# Mutating a nanobody against a Capnocytophaga antitoxin

The target, a ribbon-helix-helix antitoxin protein from Capnocytophaga (possibly a single domain of it): MLLEEEFEKALSLKEEPKSSLLMIDLVLLARSENISDKEIKATLRHLFVKYYEEGNNNNGESRDKADKIADLLDAIEYDRV

The starting nanobody (VHH): EVQLVESGGGLVQPGGSLRLSCAASGRTSSTRLMGWYRQAPGKGRELVAGIIARGGHTGYADSVKGRFTISRDNAKNTLYLQMNSLRPEDTAVYYCAFSTSLSGGLTSGGYTYWGQGTLVTVSS

The predicted pose of the binder on its target:
């Protein structure tokens, strides 16, 4: 499963708007390869939990990553992506 | 094998406008992200506006939101940056960049083509 690895690479970029744009690009790429939105969201939820838990240990970078993932999940849910 | 040529830079007063153009030639079919970066003296190069080739989604740095607009003319293979309400802190060399995917799967790396840069100076 390469999708989770690619999301992690995009999240590791500190430069905005580049990181957020690459996350959107990955959703669109996954769809073009017939990965369902259900699978995409499941992958993002798994990463969200990981970074949310790390953020609770005073890791500001992990809090930022969790926030980006939550925003992307909302965008997918409400057809903004 | 992609060549990018920027134009449109110059000297402008605060509050003024400029439109930058980036003419692309060569094979651009692998492009994922197109963008405008800027580099002020003594600072690193930062992405100020980007557009995803797939779907056309755009993103902006907070410092330029509401003032800069990125757009693309696919027929002319040209990327634009409309810069309004310019401020002295927007002074920089502006670079056009096209980024590609170089690996299998959903992508894991890429190569970036850069233009030569065009100088924008915002001064009274």

Residues are numbered sequentially along each chain, without an antibody numbering scheme. All structures and binding effects described here were computed, not measured.

The site comprised a target loop (Glu15 to Pro17) and the adjoining helix, where Leu21, Ile24 and Leu28 lay around the acidic Asp25. The binder's framework Leu47 made a backbone hydrogen bond to Glu15 and rested against Pro17 and Lys18. Its CDR1 residue Arg32 formed a salt bridge with Asp25, while Ile52, Arg54 and His57 of CDR2 packed along the helix.

Each design was made from, and compared with, the best sequence so far, called the parent sequence. Mutations always refer to the binder.

## Design 1: Leu33Met, Gly59Phe and Thr107Ser

Carrying Leu33Met, Gly59Phe and Thr107Ser, the binder fell sharply in predicted affinity. In the parent, Leu33 (CDR1) grazed target Leu21, Gly59 (CDR2) grazed Pro17 and Leu21, and Thr107 (CDR3) had no lasting contact. The variant could not be placed reliably on the target. A phenyl ring may have been too large for the glycine's space, although no mutation was isolated.

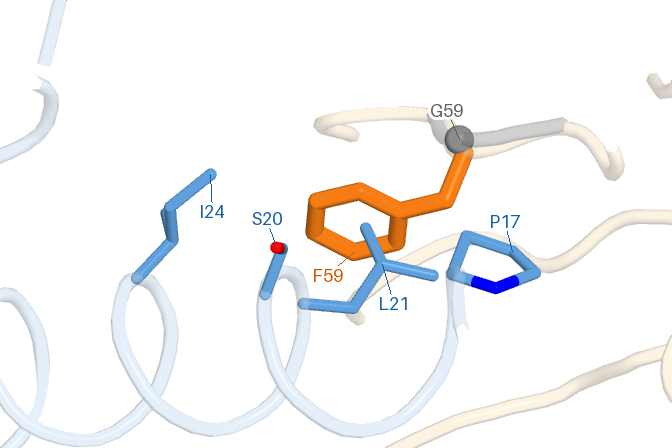
Gly59Phe overlaid on the parent pose near target Pro17 and Leu21, with the old residue gray, the new orange and the target blue. Dashes in these pictures mark polar contacts in a single prediction; the text counts only contacts that most of the models share.

## Design 2: His57Ile

After His57Ile, the binder was predicted to bind more loosely. The CDR2 histidine had lain against target Ile24 and Leu28, whereas the isoleucine variant had no dependable pose. Greater hydrophobicity was apparently insufficient, and a flat ring may suit this surface better than a branched chain.

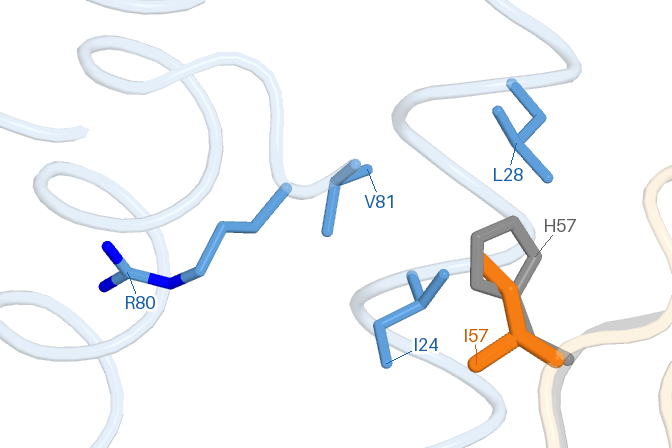
His57Ile with target Ile24, Leu28, Arg80 and Val81.

## Design 3: Ile52Leu

Per the model, binding after Ile52Leu moved upward, and this design became the parent sequence. Both side chains packed against target Leu21, Ile24 and Asp25, so the contacts alone did not explain the gain. Leucine has the same volume as isoleucine but branches one carbon farther from the backbone, which may have let CDR2 fit the helix more closely.

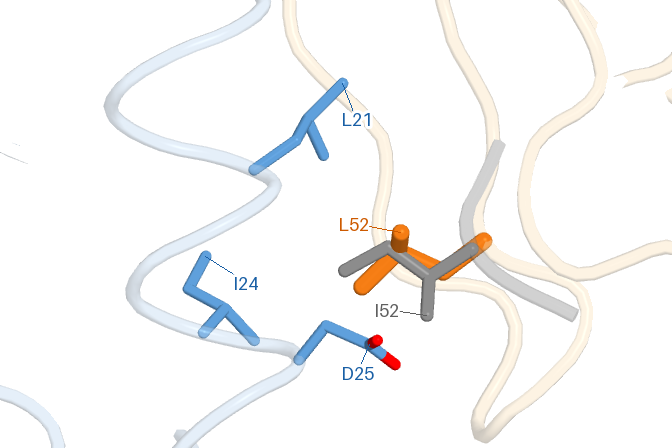
Ile52Leu with target Leu21, Ile24 and Asp25.

## Design 4: Gly59Met, Leu106Tyr and Thr107Lys

With Gly59Met, Leu106Tyr and Thr107Lys, the modelled binder appeared to hold the target far less tightly. Its pose changed: Met59 lay against target Arg45, Phe48 and Val49, away from the glycine's former neighbours. In CDR3, Tyr106 lost the leucine's light touch on target Leu22, and Lys107 found no steady partner. The new methionine contacts evidently did not compensate for the original arrangement.

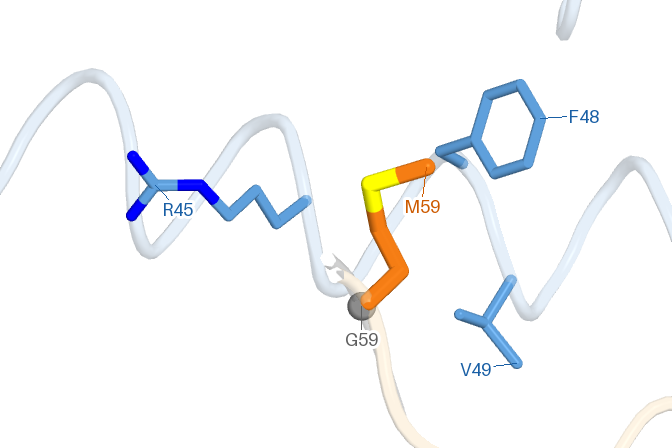
Gly59Met with target Arg45, Phe48 and Val49, the parent overlaid on the new pose.

## Design 5: Leu33Ile, Gly59Asn and Thr107Ile

Owing to Leu33Ile, Gly59Asn and Thr107Ile, the predicted complex weakened greatly, and no trustworthy pose emerged. The mutations altered branching beside target Leu21, put a polar amide near Pro17 and made an unengaged CDR3 position hydrophobic. Their effects were inseparable, but replacement of Gly59 had again accompanied a large loss.

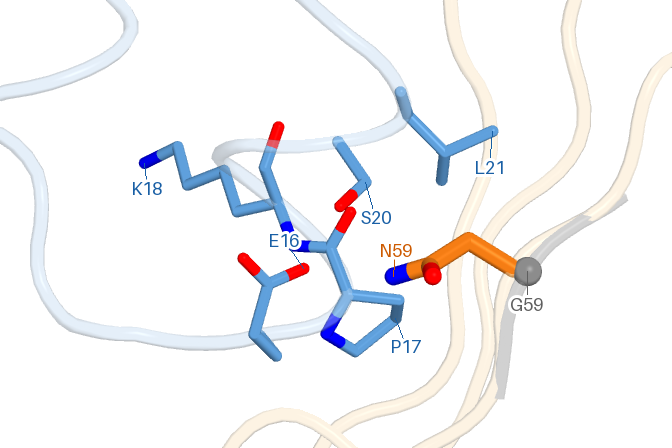
Gly59Asn overlaid on the parent pose near target Pro17, Ser20 and Leu21.

## Design 6: Leu52Tyr

When Leu52Tyr was introduced, computed binding became much weaker. Leucine's packing on target Leu21, Ile24 and Asp25 gave way to an uncertain placement. The rigid phenol ring was probably too bulky for a space that accommodated leucine.

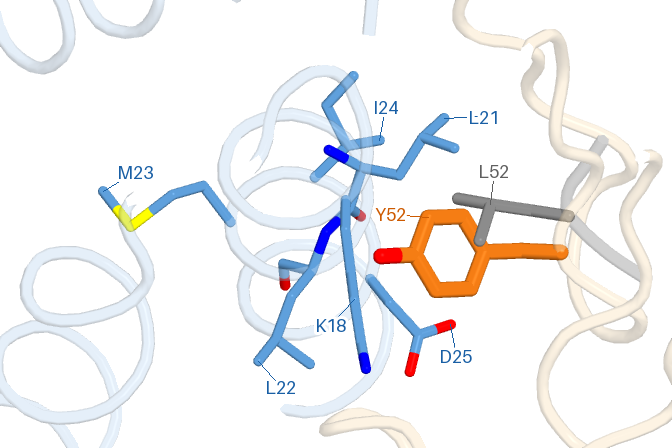
Leu52Tyr with target Leu21, Ile24 and Asp25.

## Design 7: Leu52Thr, His57Ile and Thr107Pro

Bearing Leu52Thr, His57Ile and Thr107Pro, the binder lost much of its expected affinity. No convincing pose remained. Threonine offered the target helix less nonpolar surface than Leu52, isoleucine removed the ring that lay on target Ile24, and proline constrained the CDR3 backbone. Of these, only His57Ile had been tested alone, and it had been unfavorable.

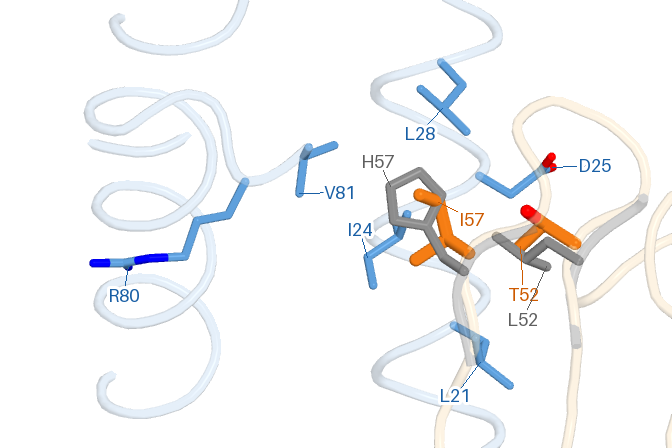
Leu52Thr and His57Ile with target Leu21, Ile24, Asp25 and Leu28.

## Design 8: Arg54Glu

After Arg54Glu, the binder was predicted to bind far more loosely. In the current parent, this CDR2 arginine formed a salt bridge with target Asp25 and packed on Leu28 and Leu29; the variant had no reliable pose. Glutamate presumably turned attraction to Asp25 into repulsion, while its shorter chain offered the leucines less surface.

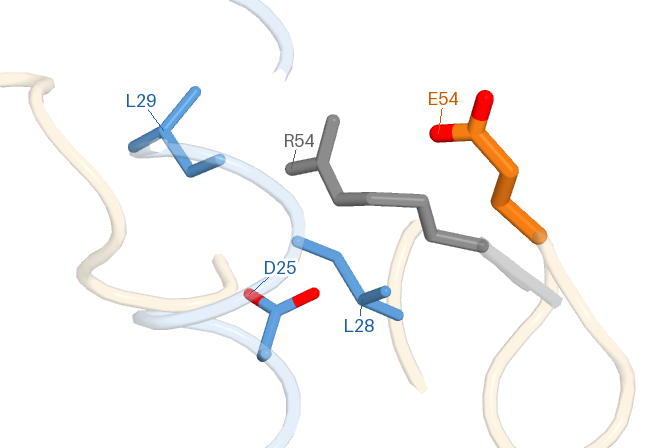
Arg54Glu overlaid on the parent pose near target Asp25, Leu28 and Leu29.

## Design 9: Gly59Ser

Modelled binding after Gly59Ser moved steeply downward. Glycine had only brushed target Pro17 and Leu21, yet even this small substitution left the binder without a clear placement. The position may require the close approach, or the backbone conformation, that glycine permits. Either explanation would also fit the designs carrying phenylalanine, methionine and asparagine there.

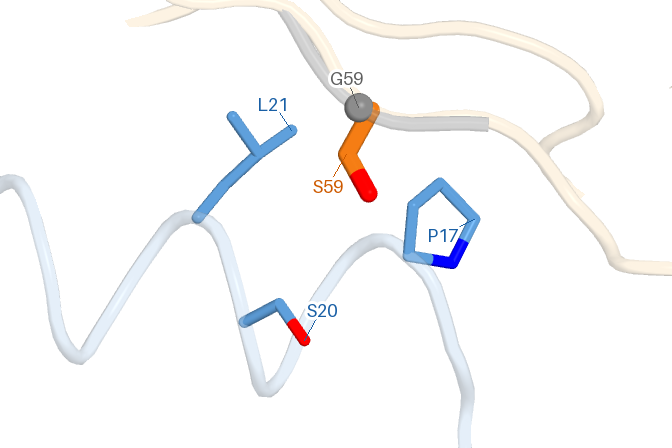
Gly59Ser with target Pro17, Ser20 and Leu21.

## Design 10: Leu52Ala

With Leu52Ala, the binder appeared in the prediction to bind much less tightly, and its position became uncertain. A methyl group probably could not fill the space leucine had occupied against target Leu21, Ile24 and Asp25. Together with the tyrosine result, this suggested a narrow size preference.

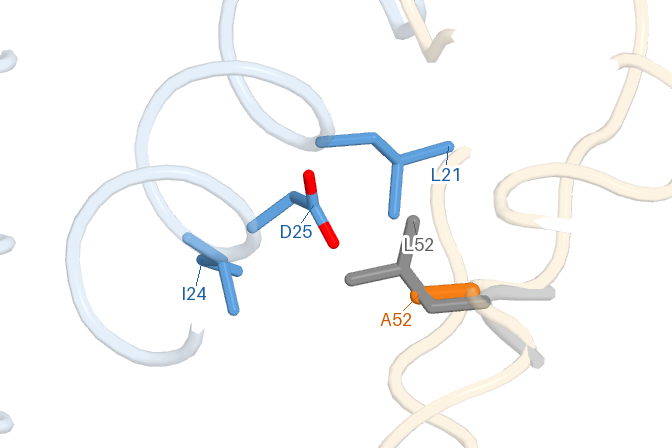
Leu52Ala with target Leu21, Ile24 and Asp25.

## Design 11: Leu52Glu

Owing to Leu52Glu, the computed complex weakened severely, with no credible pose. Glutamate is close to leucine in size, but in the parent arrangement its carboxylate would have faced nonpolar Leu21 and Ile24 and acidic Asp25 on the target. Loss of hydration and charge repulsion were both plausible costs.

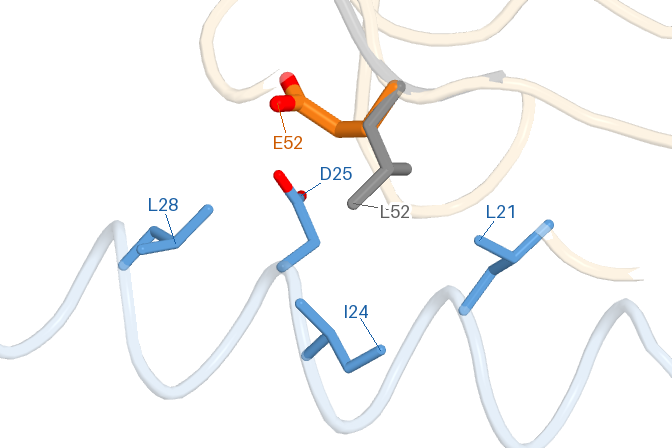
Leu52Glu overlaid on the parent pose near target Leu21, Ile24 and Asp25.

## Design 12: Gly50Lys, Leu106Ile and Thr107Leu

When Gly50Lys, Leu106Ile and Thr107Leu were introduced, predicted binding deteriorated greatly. Gly50 (CDR2) had skimmed target Leu21, Leu106 had skimmed Leu22, and Thr107 had been unengaged; the variant's pose was unresolved. A long, charged lysine beside Leu21 was a plausible cause, though the CDR3 mutations could have contributed.

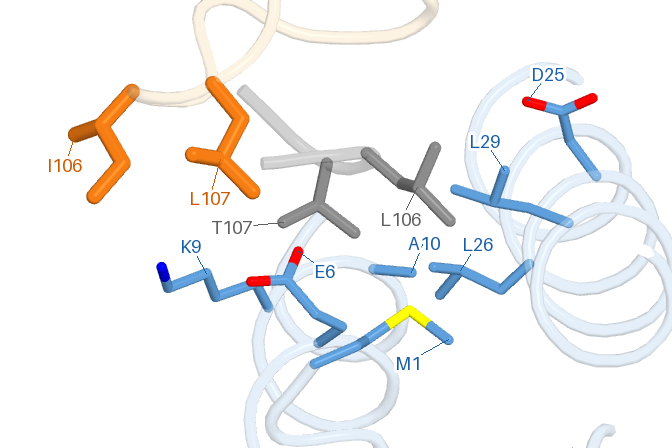
Leu106Ile and Thr107Leu overlaid on the parent pose near target Glu6, Lys9, Ala10 and Leu26.

## Design 13: Arg32Val, His57Tyr and Leu106Phe

Carrying Arg32Val, His57Tyr and Leu106Phe, the binder rose in predicted affinity and became the parent sequence. Val32 gave up the salt bridge and only grazed target Asp25, although Arg54 still paired with that residue. Phe106 made no persistent contact. Whereas His57 had packed on target Ile24 alone in the parent, Tyr57 reached Ile24, Leu28 and Val81. The larger ring offered a reasonable explanation, but the gain could be assigned only to the combination.

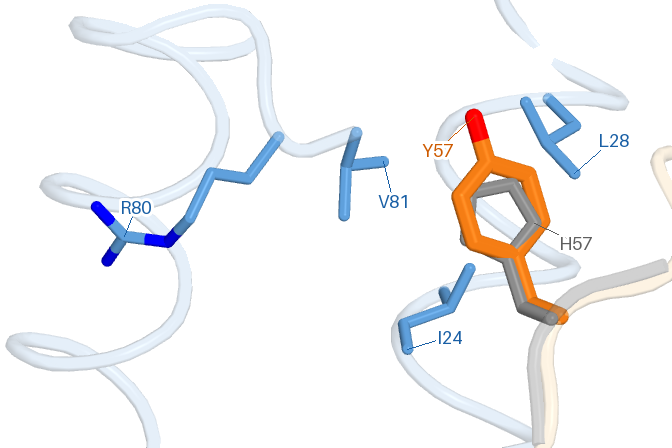
His57Tyr with target Ile24, Leu28, Arg80 and Val81.

## Design 14: Leu52Phe, Arg54Leu and Thr58Lys

After Leu52Phe, Arg54Leu and Thr58Lys, the binder was expected to bind far more loosely. It could not be positioned with confidence. Phenylalanine enlarged position 52, leucine removed the charge that paired with target Asp25, and lysine replaced a CDR2 threonine lightly touching Leu21. Any of these could have contributed.

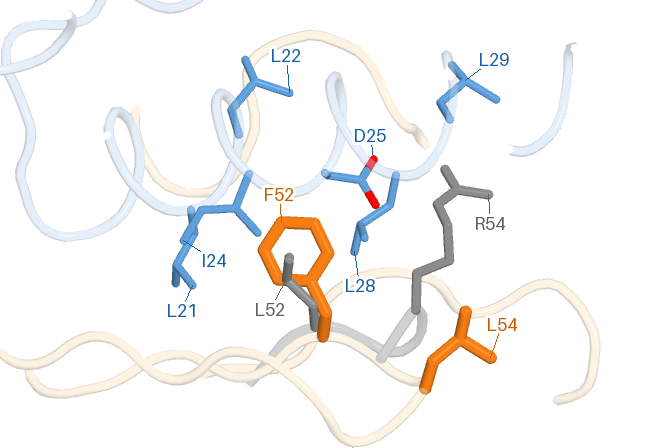
Leu52Phe and Arg54Leu overlaid on the parent pose near target Leu21, Ile24, Asp25 and Leu28.

## Design 15: Thr107Leu

Per the model, binding after Thr107Leu moved neither up nor down appreciably, and the parent was retained. Leucine packed against target Ala10 and Leu22, where threonine had made no steady contact. The chemistry was compatible, but added hydrophobic contact did not by itself bring a predicted benefit.

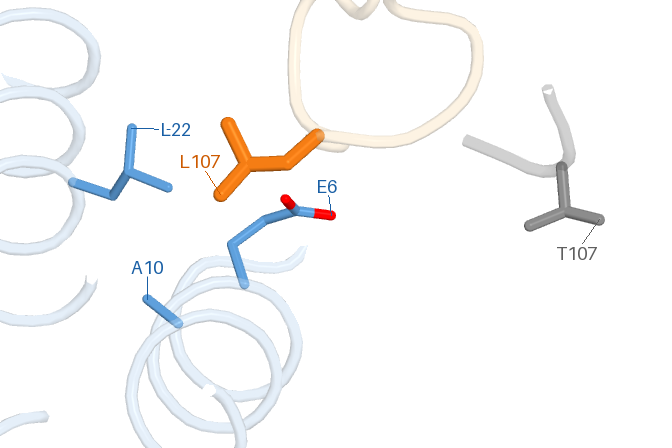
Thr107Leu with target Glu6, Ala10 and Leu22, the parent overlaid on the new pose.

## Design 16: Ser30Asn, Phe106Ser and Thr107Leu

With Ser30Asn, Phe106Ser and Thr107Leu, the modelled binder appeared to bind more tightly, and it became the parent sequence. Position 30 (CDR1) stayed out of regular contact. Ser106 lightly touched target Glu6 and Lys9, and Leu107 packed on Leu22. A small polar residue may have suited those charged neighbours better than an unengaged phenyl ring. Since Thr107Leu alone had been neutral, the gain apparently needed at least one of the other mutations.

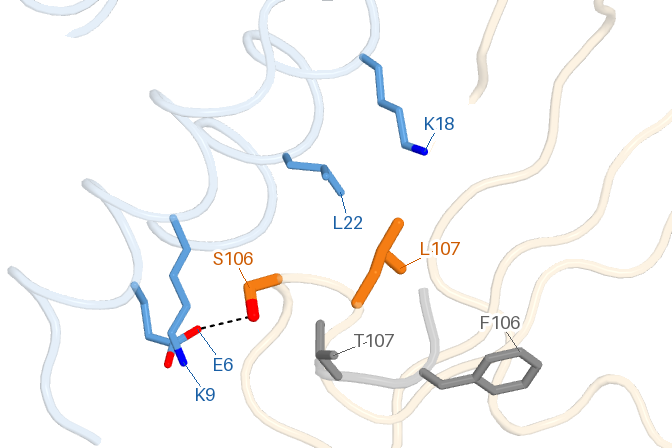
Phe106Ser and Thr107Leu with target Glu6, Lys9, Lys18 and Leu22, the parent overlaid on the new pose.

## Design 17: Ile51Val, Leu52Ile and Arg54Ile

Owing to Ile51Val, Leu52Ile and Arg54Ile, the predicted complex weakened drastically and lacked a dependable pose. Valine shortened a CDR2 residue that had brushed target Leu21, and Leu52Ile reversed an earlier gain. Ile54 could not form a salt bridge with target Asp25, a loss that may have mattered more with Arg32 already gone. The individual costs were not separated.

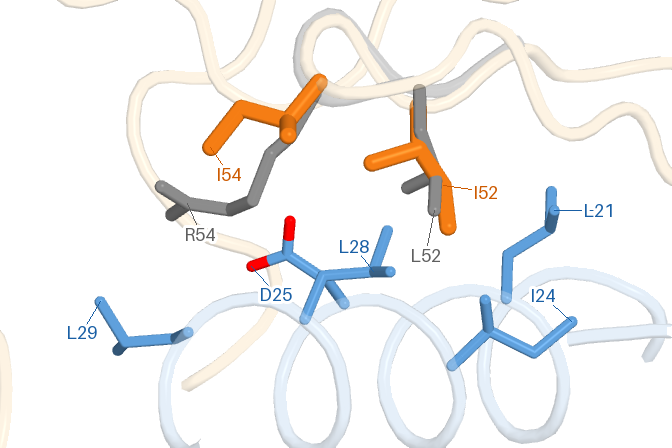
Leu52Ile and Arg54Ile overlaid on the parent pose near target Leu21, Ile24, Asp25 and Leu28.

## The resulting sequence

Design 16 was the best overall: EVQLVESGGGLVQPGGSLRLSCAASGRTSNTVLMGWYRQAPGKGRELVAGILARGGYTGYADSVKGRFTISRDNAKNTLYLQMNSLRPEDTAVYYCAFSTSLSGGSLSGGYTYWGQGTLVTVSS

It differed from the start by Ser30Asn, Arg32Val, Ile52Leu, His57Tyr, Leu106Ser and Thr107Leu. Its interface was modelled with confidence, and its predicted binding was far stronger than that of the starting nanobody.

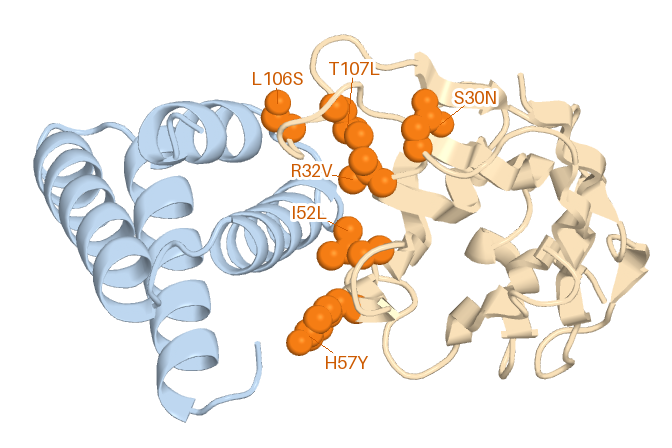
The final complex, with the target pale blue, the binder pale orange and side chains differing from the start as orange spheres.

## What the target wants from a binder

The predictions favored an interface centred on CDR2. Position 52 called for a medium-sized aliphatic side chain, preferably leucine, against target Leu21, Ile24 and Asp25. Arginine at 54 supplied both a charge for Asp25 and a long chain for Leu28 and Leu29. A ring appeared to suit position 57, where tyrosine covered Ile24, Leu28 and Val81.

Around this core, the binder's Leu47 held the target loop at Glu15 and Pro17, Leu33 lay on Lys18, and Leu107 lay on Leu22. Serine at 106 belonged to a favorable combination, and the Arg32 salt bridge was dispensable in a design that kept Arg54.

The predictions argued against alanine, tyrosine or glutamate at 52, loss of the positive charge at 54, isoleucine at 57 and replacement of Gly59, even by serine. On weaker evidence, they also favored keeping Gly50 beside target Leu21.